The target is the PTS glucitol/sorbitol transporter subunit IIA from Enterococcus.

Target sequence: MIEAKIIEIGNAAYQPEDNMLILFGPKATAGLKPYAIIQEIPDRYGISLKEGDSLVLGEQTYTIEHVGRLAAKNLQEIAHTVLLFAPVPGEVNIPNGIYLFPYALPQLKAGDQIIYPGGVNHGA

Starting binder sequence: SKLEEIYKELLKQVRDFLKEEVSASDEDIEKVEESIKKIFEKYPGLSVKQIIVKIISVISEYPDSKGLGGFLLELILAVSEELEELVKALQ

Structure prediction before any mutation:
């Protein structure tokens, strides 16, 4: 498992009527940070994602229902993904996203932990 | 409208970035611009967060499809004034 720490939660990261959270690494620009949750993931290159894996957000455990084809790469390279707390649509068009069950936003705060699936040993 | 002004400024910044920093072809630039245009055709039906997510996905997609890869995405997000201006313009 790969541990991340929430550093900052933007003032607009939670918005009424949407069921998603935008995650970024600490290098996110100042204009982007208000809409995002900033995370640090020291061992981010160890992240691997598949359907049925568990993702822990604070004290809540979610099951991954779908993984966009860019999600693992964006997490590994820039600590970015989009978490979607909604049923997988018939036509998925968010390649950087991860669809999670249950369909309810977690209550997160700075200092909370995120636990990603992974721990695959990276090469030399 | 205010959104149309933001959209025009965004497209200018994306075009300039793709030409100057990426050396992207005119054809690739036009494809990125068309994809961004389609996102804004649905506003105000989309929230600011939804627009941000879709724009990031469009940029991420084109570098991969032309072999530009995750290095270009990281460079755009870390150092690109265009992404910062996009987020400011959507506020």
């Amino acid at each position: 498992m790969i541990e991340a720490k929430i550093i900052e939660i933007g003032n607009a990261a939670y918005q009424p009527e949407d069921n998603m959270l935008i995650l970024f690494g600490p290098k996110a620009t100042a204009g982007l940070k208000p809409y995002a949750i900033i995370q640090e993931i020291p061992d981010r290159y160890g992240i691997s994602l598949k359907e049925g894996d568990s993702l822990v957000l604070g004290e809540q455990t979610y099951t991954i229902e779908h993984v966009g084809r860019l999600a693992a790469k964006n997490l590994q390279e820039i600590a970015h993904t989009v978490l979607l707390f909604a049923p997988v649509p018939g036509e998925v068009n968010i390649p950087n996203g991860i669809y999670l069950f249950p369909y309810a936003l977690p209550q997160l705060k700075a200092g909370d932990q995120i636990i990603y699936p992974g721990g695959v040993n990276h090469g030399a | 409208s205010k959104l149309e002004e933001i959209y025009k400024e965004l497209l200018k910044q994306v075009r300039d970035f793709l030409k100057e920093e990426v050396s992207a072809s005119d054809e690739d630039i036009e494809k990125v611009e068309e994809s961004i245009k389609k996102i804004f055709e649905k506003y105000p039906g989309l929230s600011v967060k939804q627009i941000i997510v879709k724009i990031i996905s469009v940029i991420s997609e084109y570098p991969d499809s032309k072999g530009l890869g995750g290095f270009l995405l990281e460079l755009i997000l870390a150092v690109s004034e265009e992404l910062e201006e996009l987020v400011k313009a959507l506020q």

All structures and binding effects described here are predicted by computation, not measured in a laboratory.

## Step 1: positions 56 and 63

The binder changes I to T at position 56 and P to L at position 63, both in helix 3. I56 rests against target F24 and H80; P63 has no stable contact. The pair is predicted to be beneficial and is carried forward. T56 only grazes target H80 and N96, and L63 makes no lasting contact. Elsewhere, binder I52 reaches target I22, S57 hydrogen-bonds to N96 and D64 meets L70, so the helix may sit better.

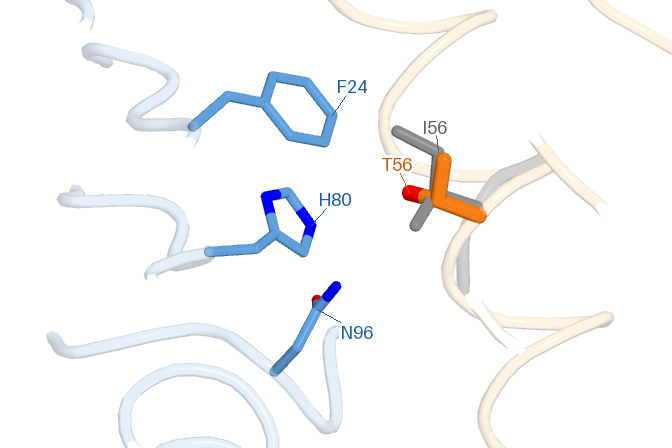
I to T at position 56 near target F24, H80 and N96, with the old side chain gray, the new orange and target residues blue. These views use one predicted model apiece and draw its polar contacts as dashes; a bond that most other predictions lack is treated as absent in the text.

## Step 2: positions 52 and 73

The substitutions are I to M at position 52, which touches target I22, L32 and Y35, and L to F at position 73 in helix 4, which touches target K27 and I78. The design ranks lower and is dropped. F73 keeps the same partners, but M52 loses I22, suggesting that branched isoleucine fits this hydrophobic patch better.

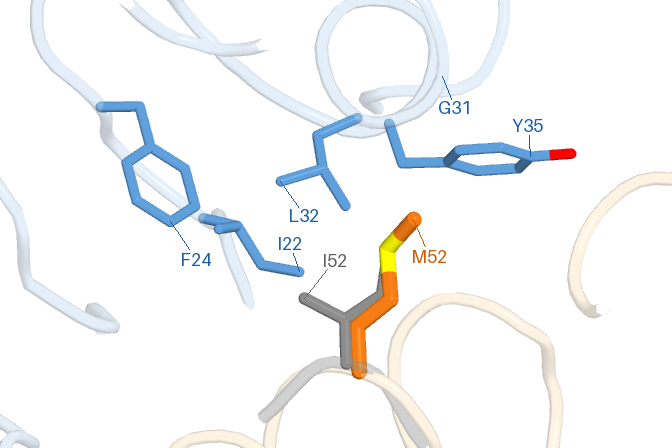
I to M at position 52, beside target I22, L32 and Y35.

## Step 3: positions 60 and 61

S to L at position 60 accompanies E to F at position 61. The serine hydrogen-bonds to target N74, and the glutamate forms a salt bridge with target R69. The change is predicted to be neutral and is not kept. L60 lies against target L70, P95 and N96, and F61 against P95, perhaps trading polar bonds for nonpolar contact of similar worth.

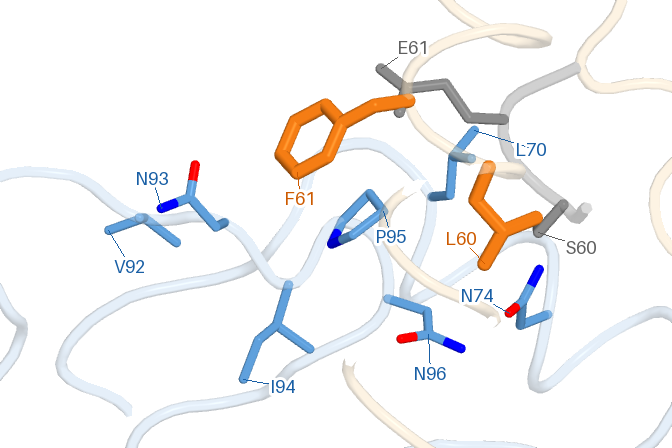
S to L at position 60 and E to F at position 61, with target L70, N74, P95 and N96.

## Step 4: positions 56 and 60

This step makes T to L at position 56, which skims target H80 and N96, and S to Y at position 60, which bonds to target N74. The ranking holds about level, so neither is adopted. L56 brushes target F24, while Y60 hydrogen-bonds to H80 and leans on N96. Lost contacts at binder K49, I52 and V53 may cancel any gain.

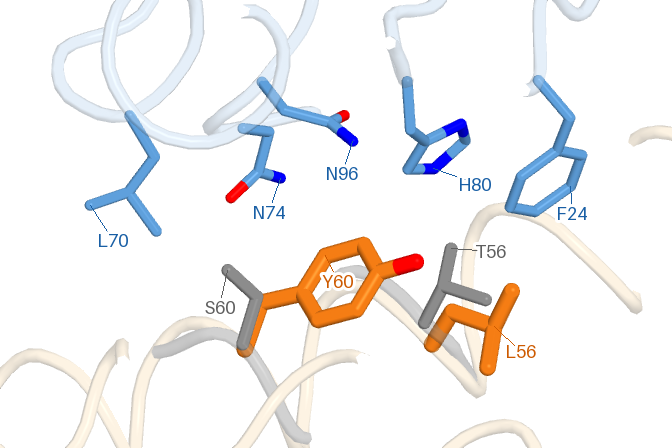
S to Y at position 60 and T to L at position 56, with target F24, N74, H80 and N96.

## Step 5: positions 77 and 84

Helix 4 takes L to M at position 77, in faint contact with target K27 and T29, and E to M at position 84, against target G31. Both are predicted to be tolerated, but are not retained. M77 meets target T29, M84 adds Y35, and binder S80 bonds to T29, evidently without net benefit.

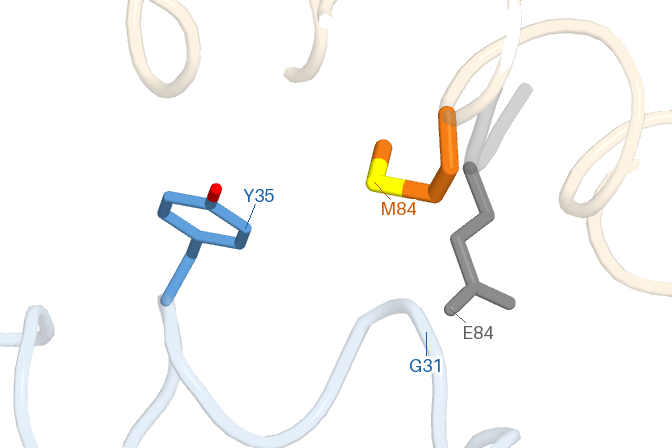
E to M at position 84, near target G31 and Y35.

## Step 6: positions 49 and 64

The substitutions are K to D at position 49 and D to S at position 64. K49 hydrogen-bonds to the target backbone at A13 and M20, pairs with D18 and lies along Q15, I22 and Y35. Binder D64 touches target L70 and pairs with K73. The result is predicted to be severely damaging and is discarded. No reliable binding arrangement emerges. Plausibly, aspartate at 49 cannot donate the lysine's hydrogen bonds and repels target D18, though the loss at 64 may contribute.

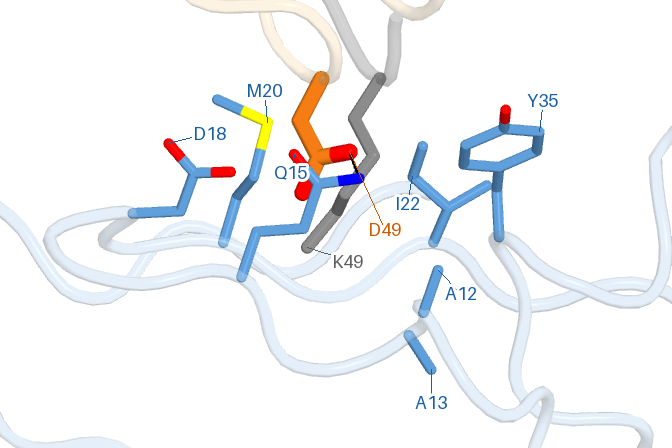
K to D at position 49, among target A13, D18, M20 and Y35.

## Step 7: positions 57 and 80

S to G at position 57 comes with S to D at position 80. S57 touches target P95 and bonds to N96; S80 just reaches target T29. The calculation has no clear preference, and the best design so far stands. G57 loses its hydrogen bond while D80 gains one to T29, possibly an even exchange.

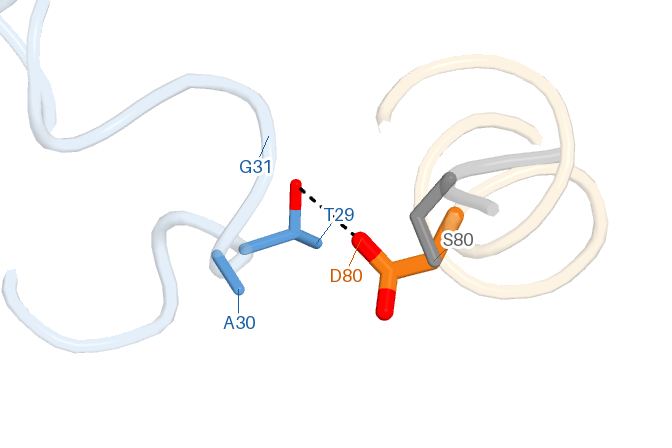
S to D at position 80, beside target T29 and G31.

## Step 8: positions 52 and 61

Next come I to V at position 52, against target I22, L32 and Y35, and E to R at position 61, paired with target R69. The calculation disfavors them, and they are set aside. V52 retains only L32, and R61 bonds to the backbone of target N93. Thinner hydrophobic packing or a positive charge near R69 could be responsible.

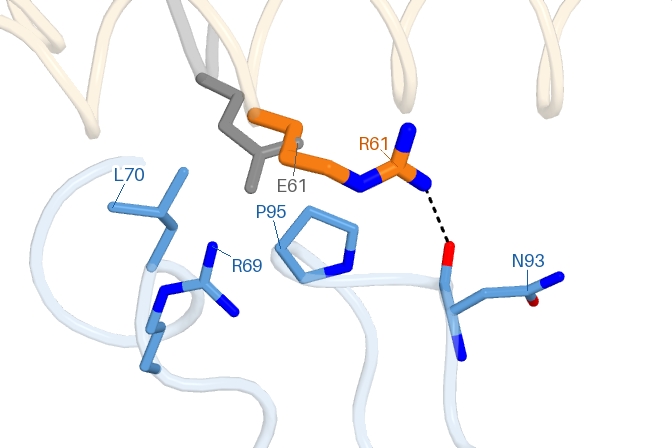
E to R at position 61, with target R69, N93 and P95.

## Step 9: positions 77 and 84

L to S at position 77 alters a light contact with target K27 and T29, and E to R at position 84 alters one with G31. The effect is predicted to be neutral, and nothing carries forward. S77 grazes T29 and R84 still meets G31, suggesting that charge matters little at 84.

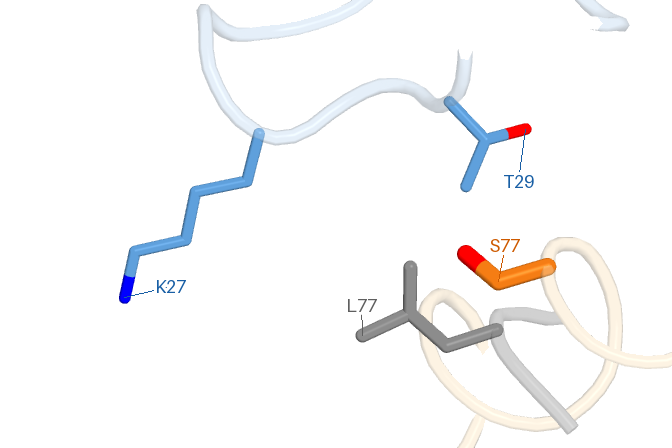
L to S at position 77, near target K27 and T29.

## Step 10: positions 60 and 73

The binder takes S to I at position 60, bonded to target N74, and L to I at position 73, against target K27 and I78. It ranks about the same and is not kept. I60 meets target P95, and I73 swaps K27 for F24, apparently an equivalent fit.

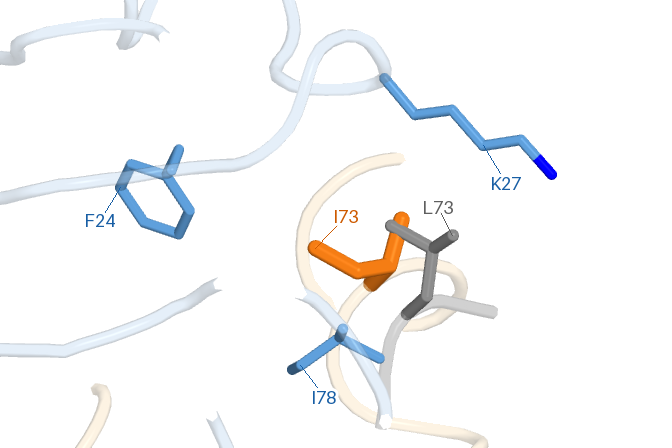
L to I at position 73, with target F24, K27 and I78.

## Step 11: positions 60 and 76

S to Y at position 60 is now combined with I to L at position 76. The serine bonds to target N74, and the isoleucine hardly reaches target L32. This is predicted to be advantageous and becomes the best design so far. Y60 lies on target L70 and N74 and hydrogen-bonds to E77 and the N74 backbone, while L76 reaches F24. Tyrosine offers both a broad ring and a hydroxyl, but its different contacts in step 4 suggest that its value depends on its neighbors.

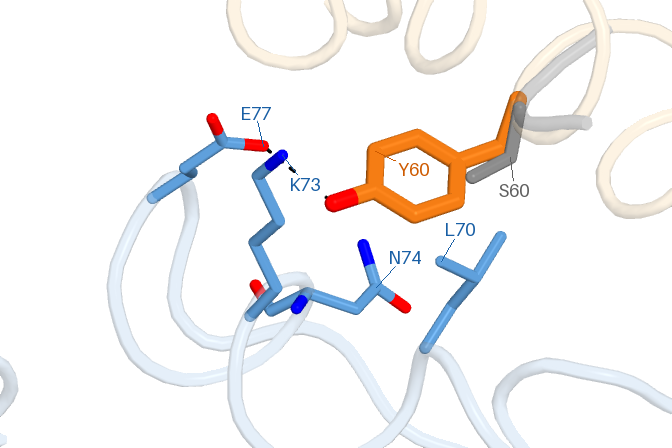
S to Y at position 60, with target L70, N74 and E77.

## Step 12: positions 53 and 60

The substitutions are V to T at position 53, nestled against target I22, V82 and I94, and Y to R at position 60, which engages target L70, N74 and E77. The design ranks far lower and is rejected. Its placement on the target is uncertain. A hydroxyl in a hydrophobic site and the loss of the tyrosine ring are both plausible causes.

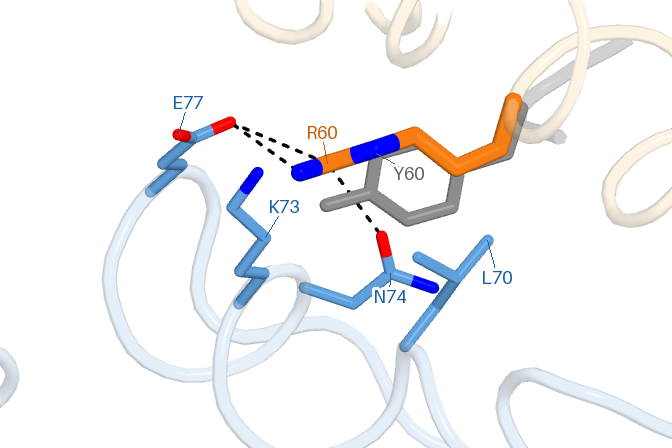
Y to R at position 60, near target L70, K73, N74 and E77.

## Step 13: positions 60 and 61

Y to H at position 60 changes the partner of target L70, N74 and E77, and E to D at position 61 changes that of R69. The pair is predicted to be deleterious and is dropped. D61 preserves the salt bridge and H60 still touches L70 and N74, but the shorter histidine lacks tyrosine's hydrogen bonds, a likely cost.

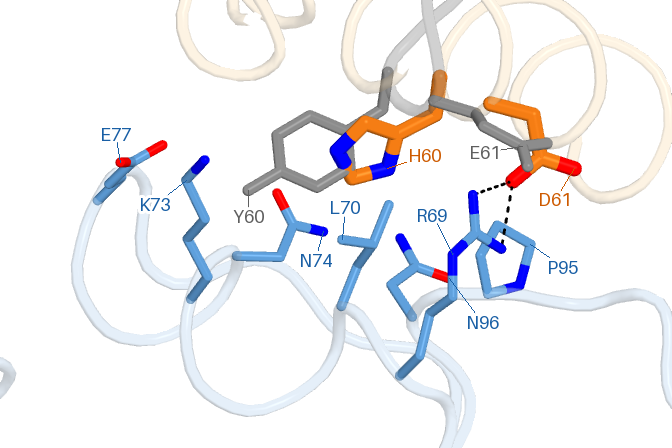
Y to H at position 60 and E to D at position 61, with target R69, N74 and E77.

## Step 14: positions 53 and 64

Here V to Q at position 53 joins D to I at position 64. V53 touches target I22, V82 and I94; D64 touches target L70 and pairs with K73, close to the like-charged E77. The calculation strongly disfavors the result, which is discarded. Q53 shifts from I22 to M20, and I64 keeps its packing without the salt bridge. That loss, or an amide among nonpolar residues, may explain the drop.

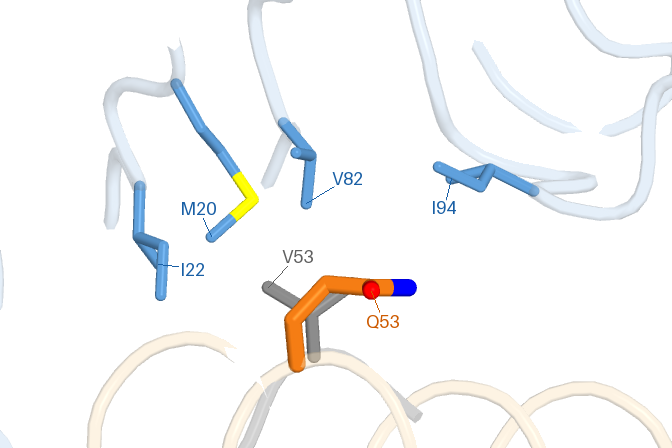
V to Q at position 53, among target M20, I22, V82 and I94.

## Step 15: positions 60 and 83

This step makes Y to K at position 60, beside target L70, N74 and E77, and L to R at position 83, against target L32. It is predicted to be highly damaging and is abandoned. The complex cannot be modelled with confidence. Lysine probably cannot replace the ring, and arginine brings charge to a hydrophobic contact.

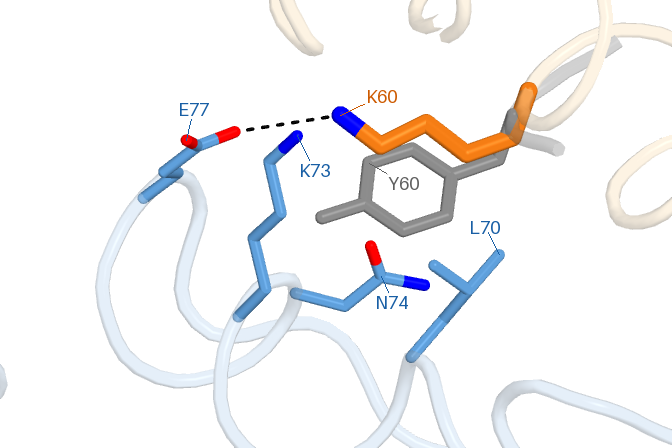
Y to K at position 60, near target L70, N74 and E77.

## Step 16: positions 49 and 73

K to N at position 49 replaces the side chain bonded to target A13, M20 and D18, while L to W at position 73 replaces one touching target F24 and I78. The design ranks much lower and is not kept. N49 retains only I22 and Y35, and W73 trades F24 for K27 and A28. Together with step 6, this suggests that lysine's reach and charge matter.

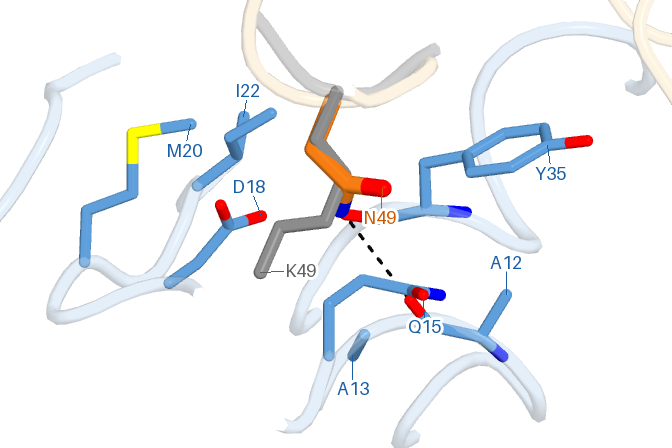
K to N at position 49, with target A13, D18, M20, I22 and Y35.

## Step 17: positions 61 and 87

The substitutions are E to V at position 61, paired with target R69, and V to L at position 87, against target Y35. The calculation favors them, and both carry forward. V61 rests on target P95, so the salt bridge appears dispensable. The longer L87 may cover Y35 better, though neither substitution is tested alone.

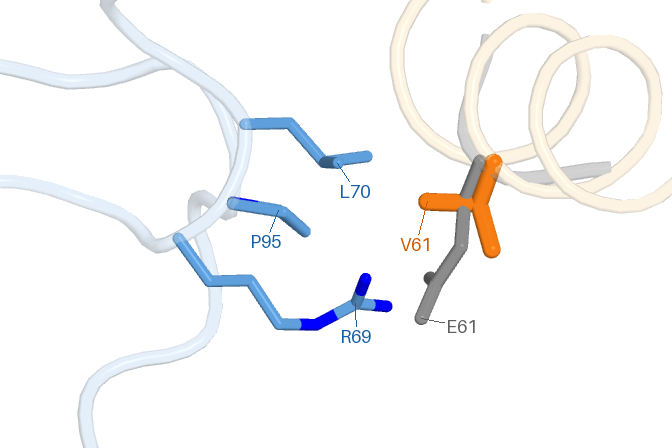
E to V at position 61, with target R69, L70 and P95.

## Step 18: positions 70 and 77

Helix 4 receives G to P at position 70, which skims target E77 and I78, and L to Y at position 77, which touches target T29. The pair is predicted to be beneficial and is adopted. P70 sits against target E77 and may stiffen the start of the helix. Y77 spans target K27 and T29 and hydrogen-bonds to the K27 backbone, while binder L76 gains target L32. These added contacts probably secure helix 4.

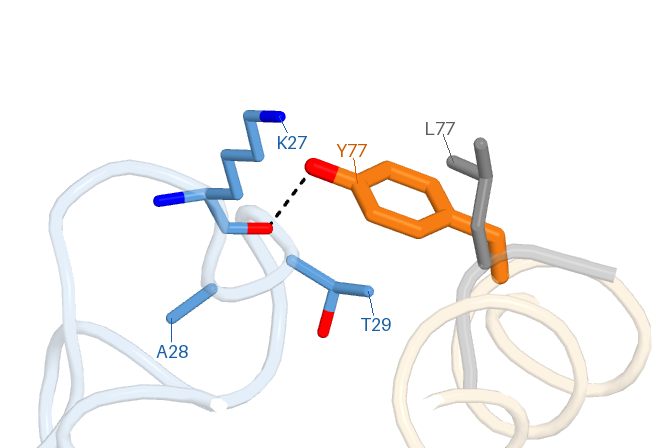
L to Y at position 77, beside target K27, A28 and T29.

## Step 19: positions 13 and 26

Q to K at position 13 in helix 1 and D to E at position 26 in helix 2 alter residues without stable target contacts. They are predicted to be neutral and are left out. Neither new side chain engages the target, which likely explains the result.

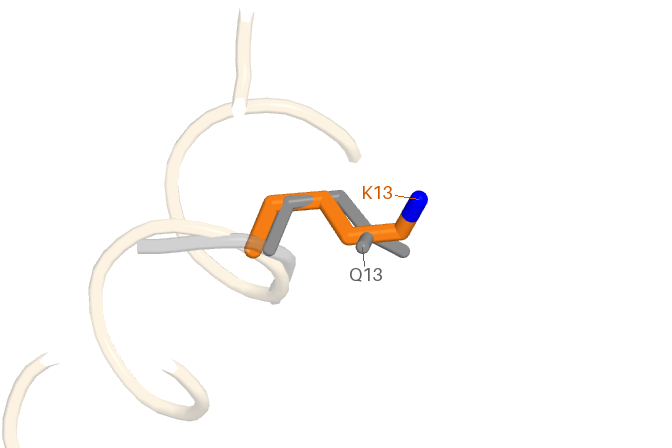
Q to K at position 13, with no target residue close enough to draw.

## The final design

The best design overall combines steps 1, 11, 17 and 18. It ranks far higher than the start, with a confidently predicted interface.

Final binder sequence: SKLEEIYKELLKQVRDFLKEEVSASDEDIEKVEESIKKIFEKYPGLSVKQIIVKITSVIYVYLDSKGLGPFLLELLYAVSEELEELLKALQ

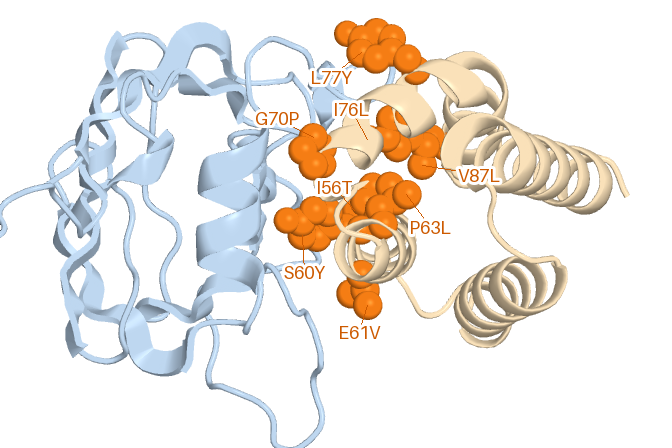
The final complex, with the target pale blue, the binder pale orange and side chains that differ from the start as orange spheres.

## What the target wants

Binder helices 3 and 4 carry the interface. Since substitutions come in pairs, preferences at single positions are inferences. The predictions favor lysine at 49, reaching target D18 and the A13 and M20 backbone. They favor nonpolar I52, V53, L76, L83 and L87 over target I22, F24, L32, Y35, V82 and I94, and valine at 61 against P95. Tyrosines at 60 and 77 suit the polar surfaces at target N74 and E77 and at K27 and T29, respectively. Proline at 70 and the salt bridge from binder D64 to target K73 are worth keeping, while 57, 80 and 84 appear permissive.

The predictions argue against short side chains at 49, methionine or valine at 52, polar residues at 53, arginine at 83, and replacing the tyrosine at 60 with histidine, lysine or arginine.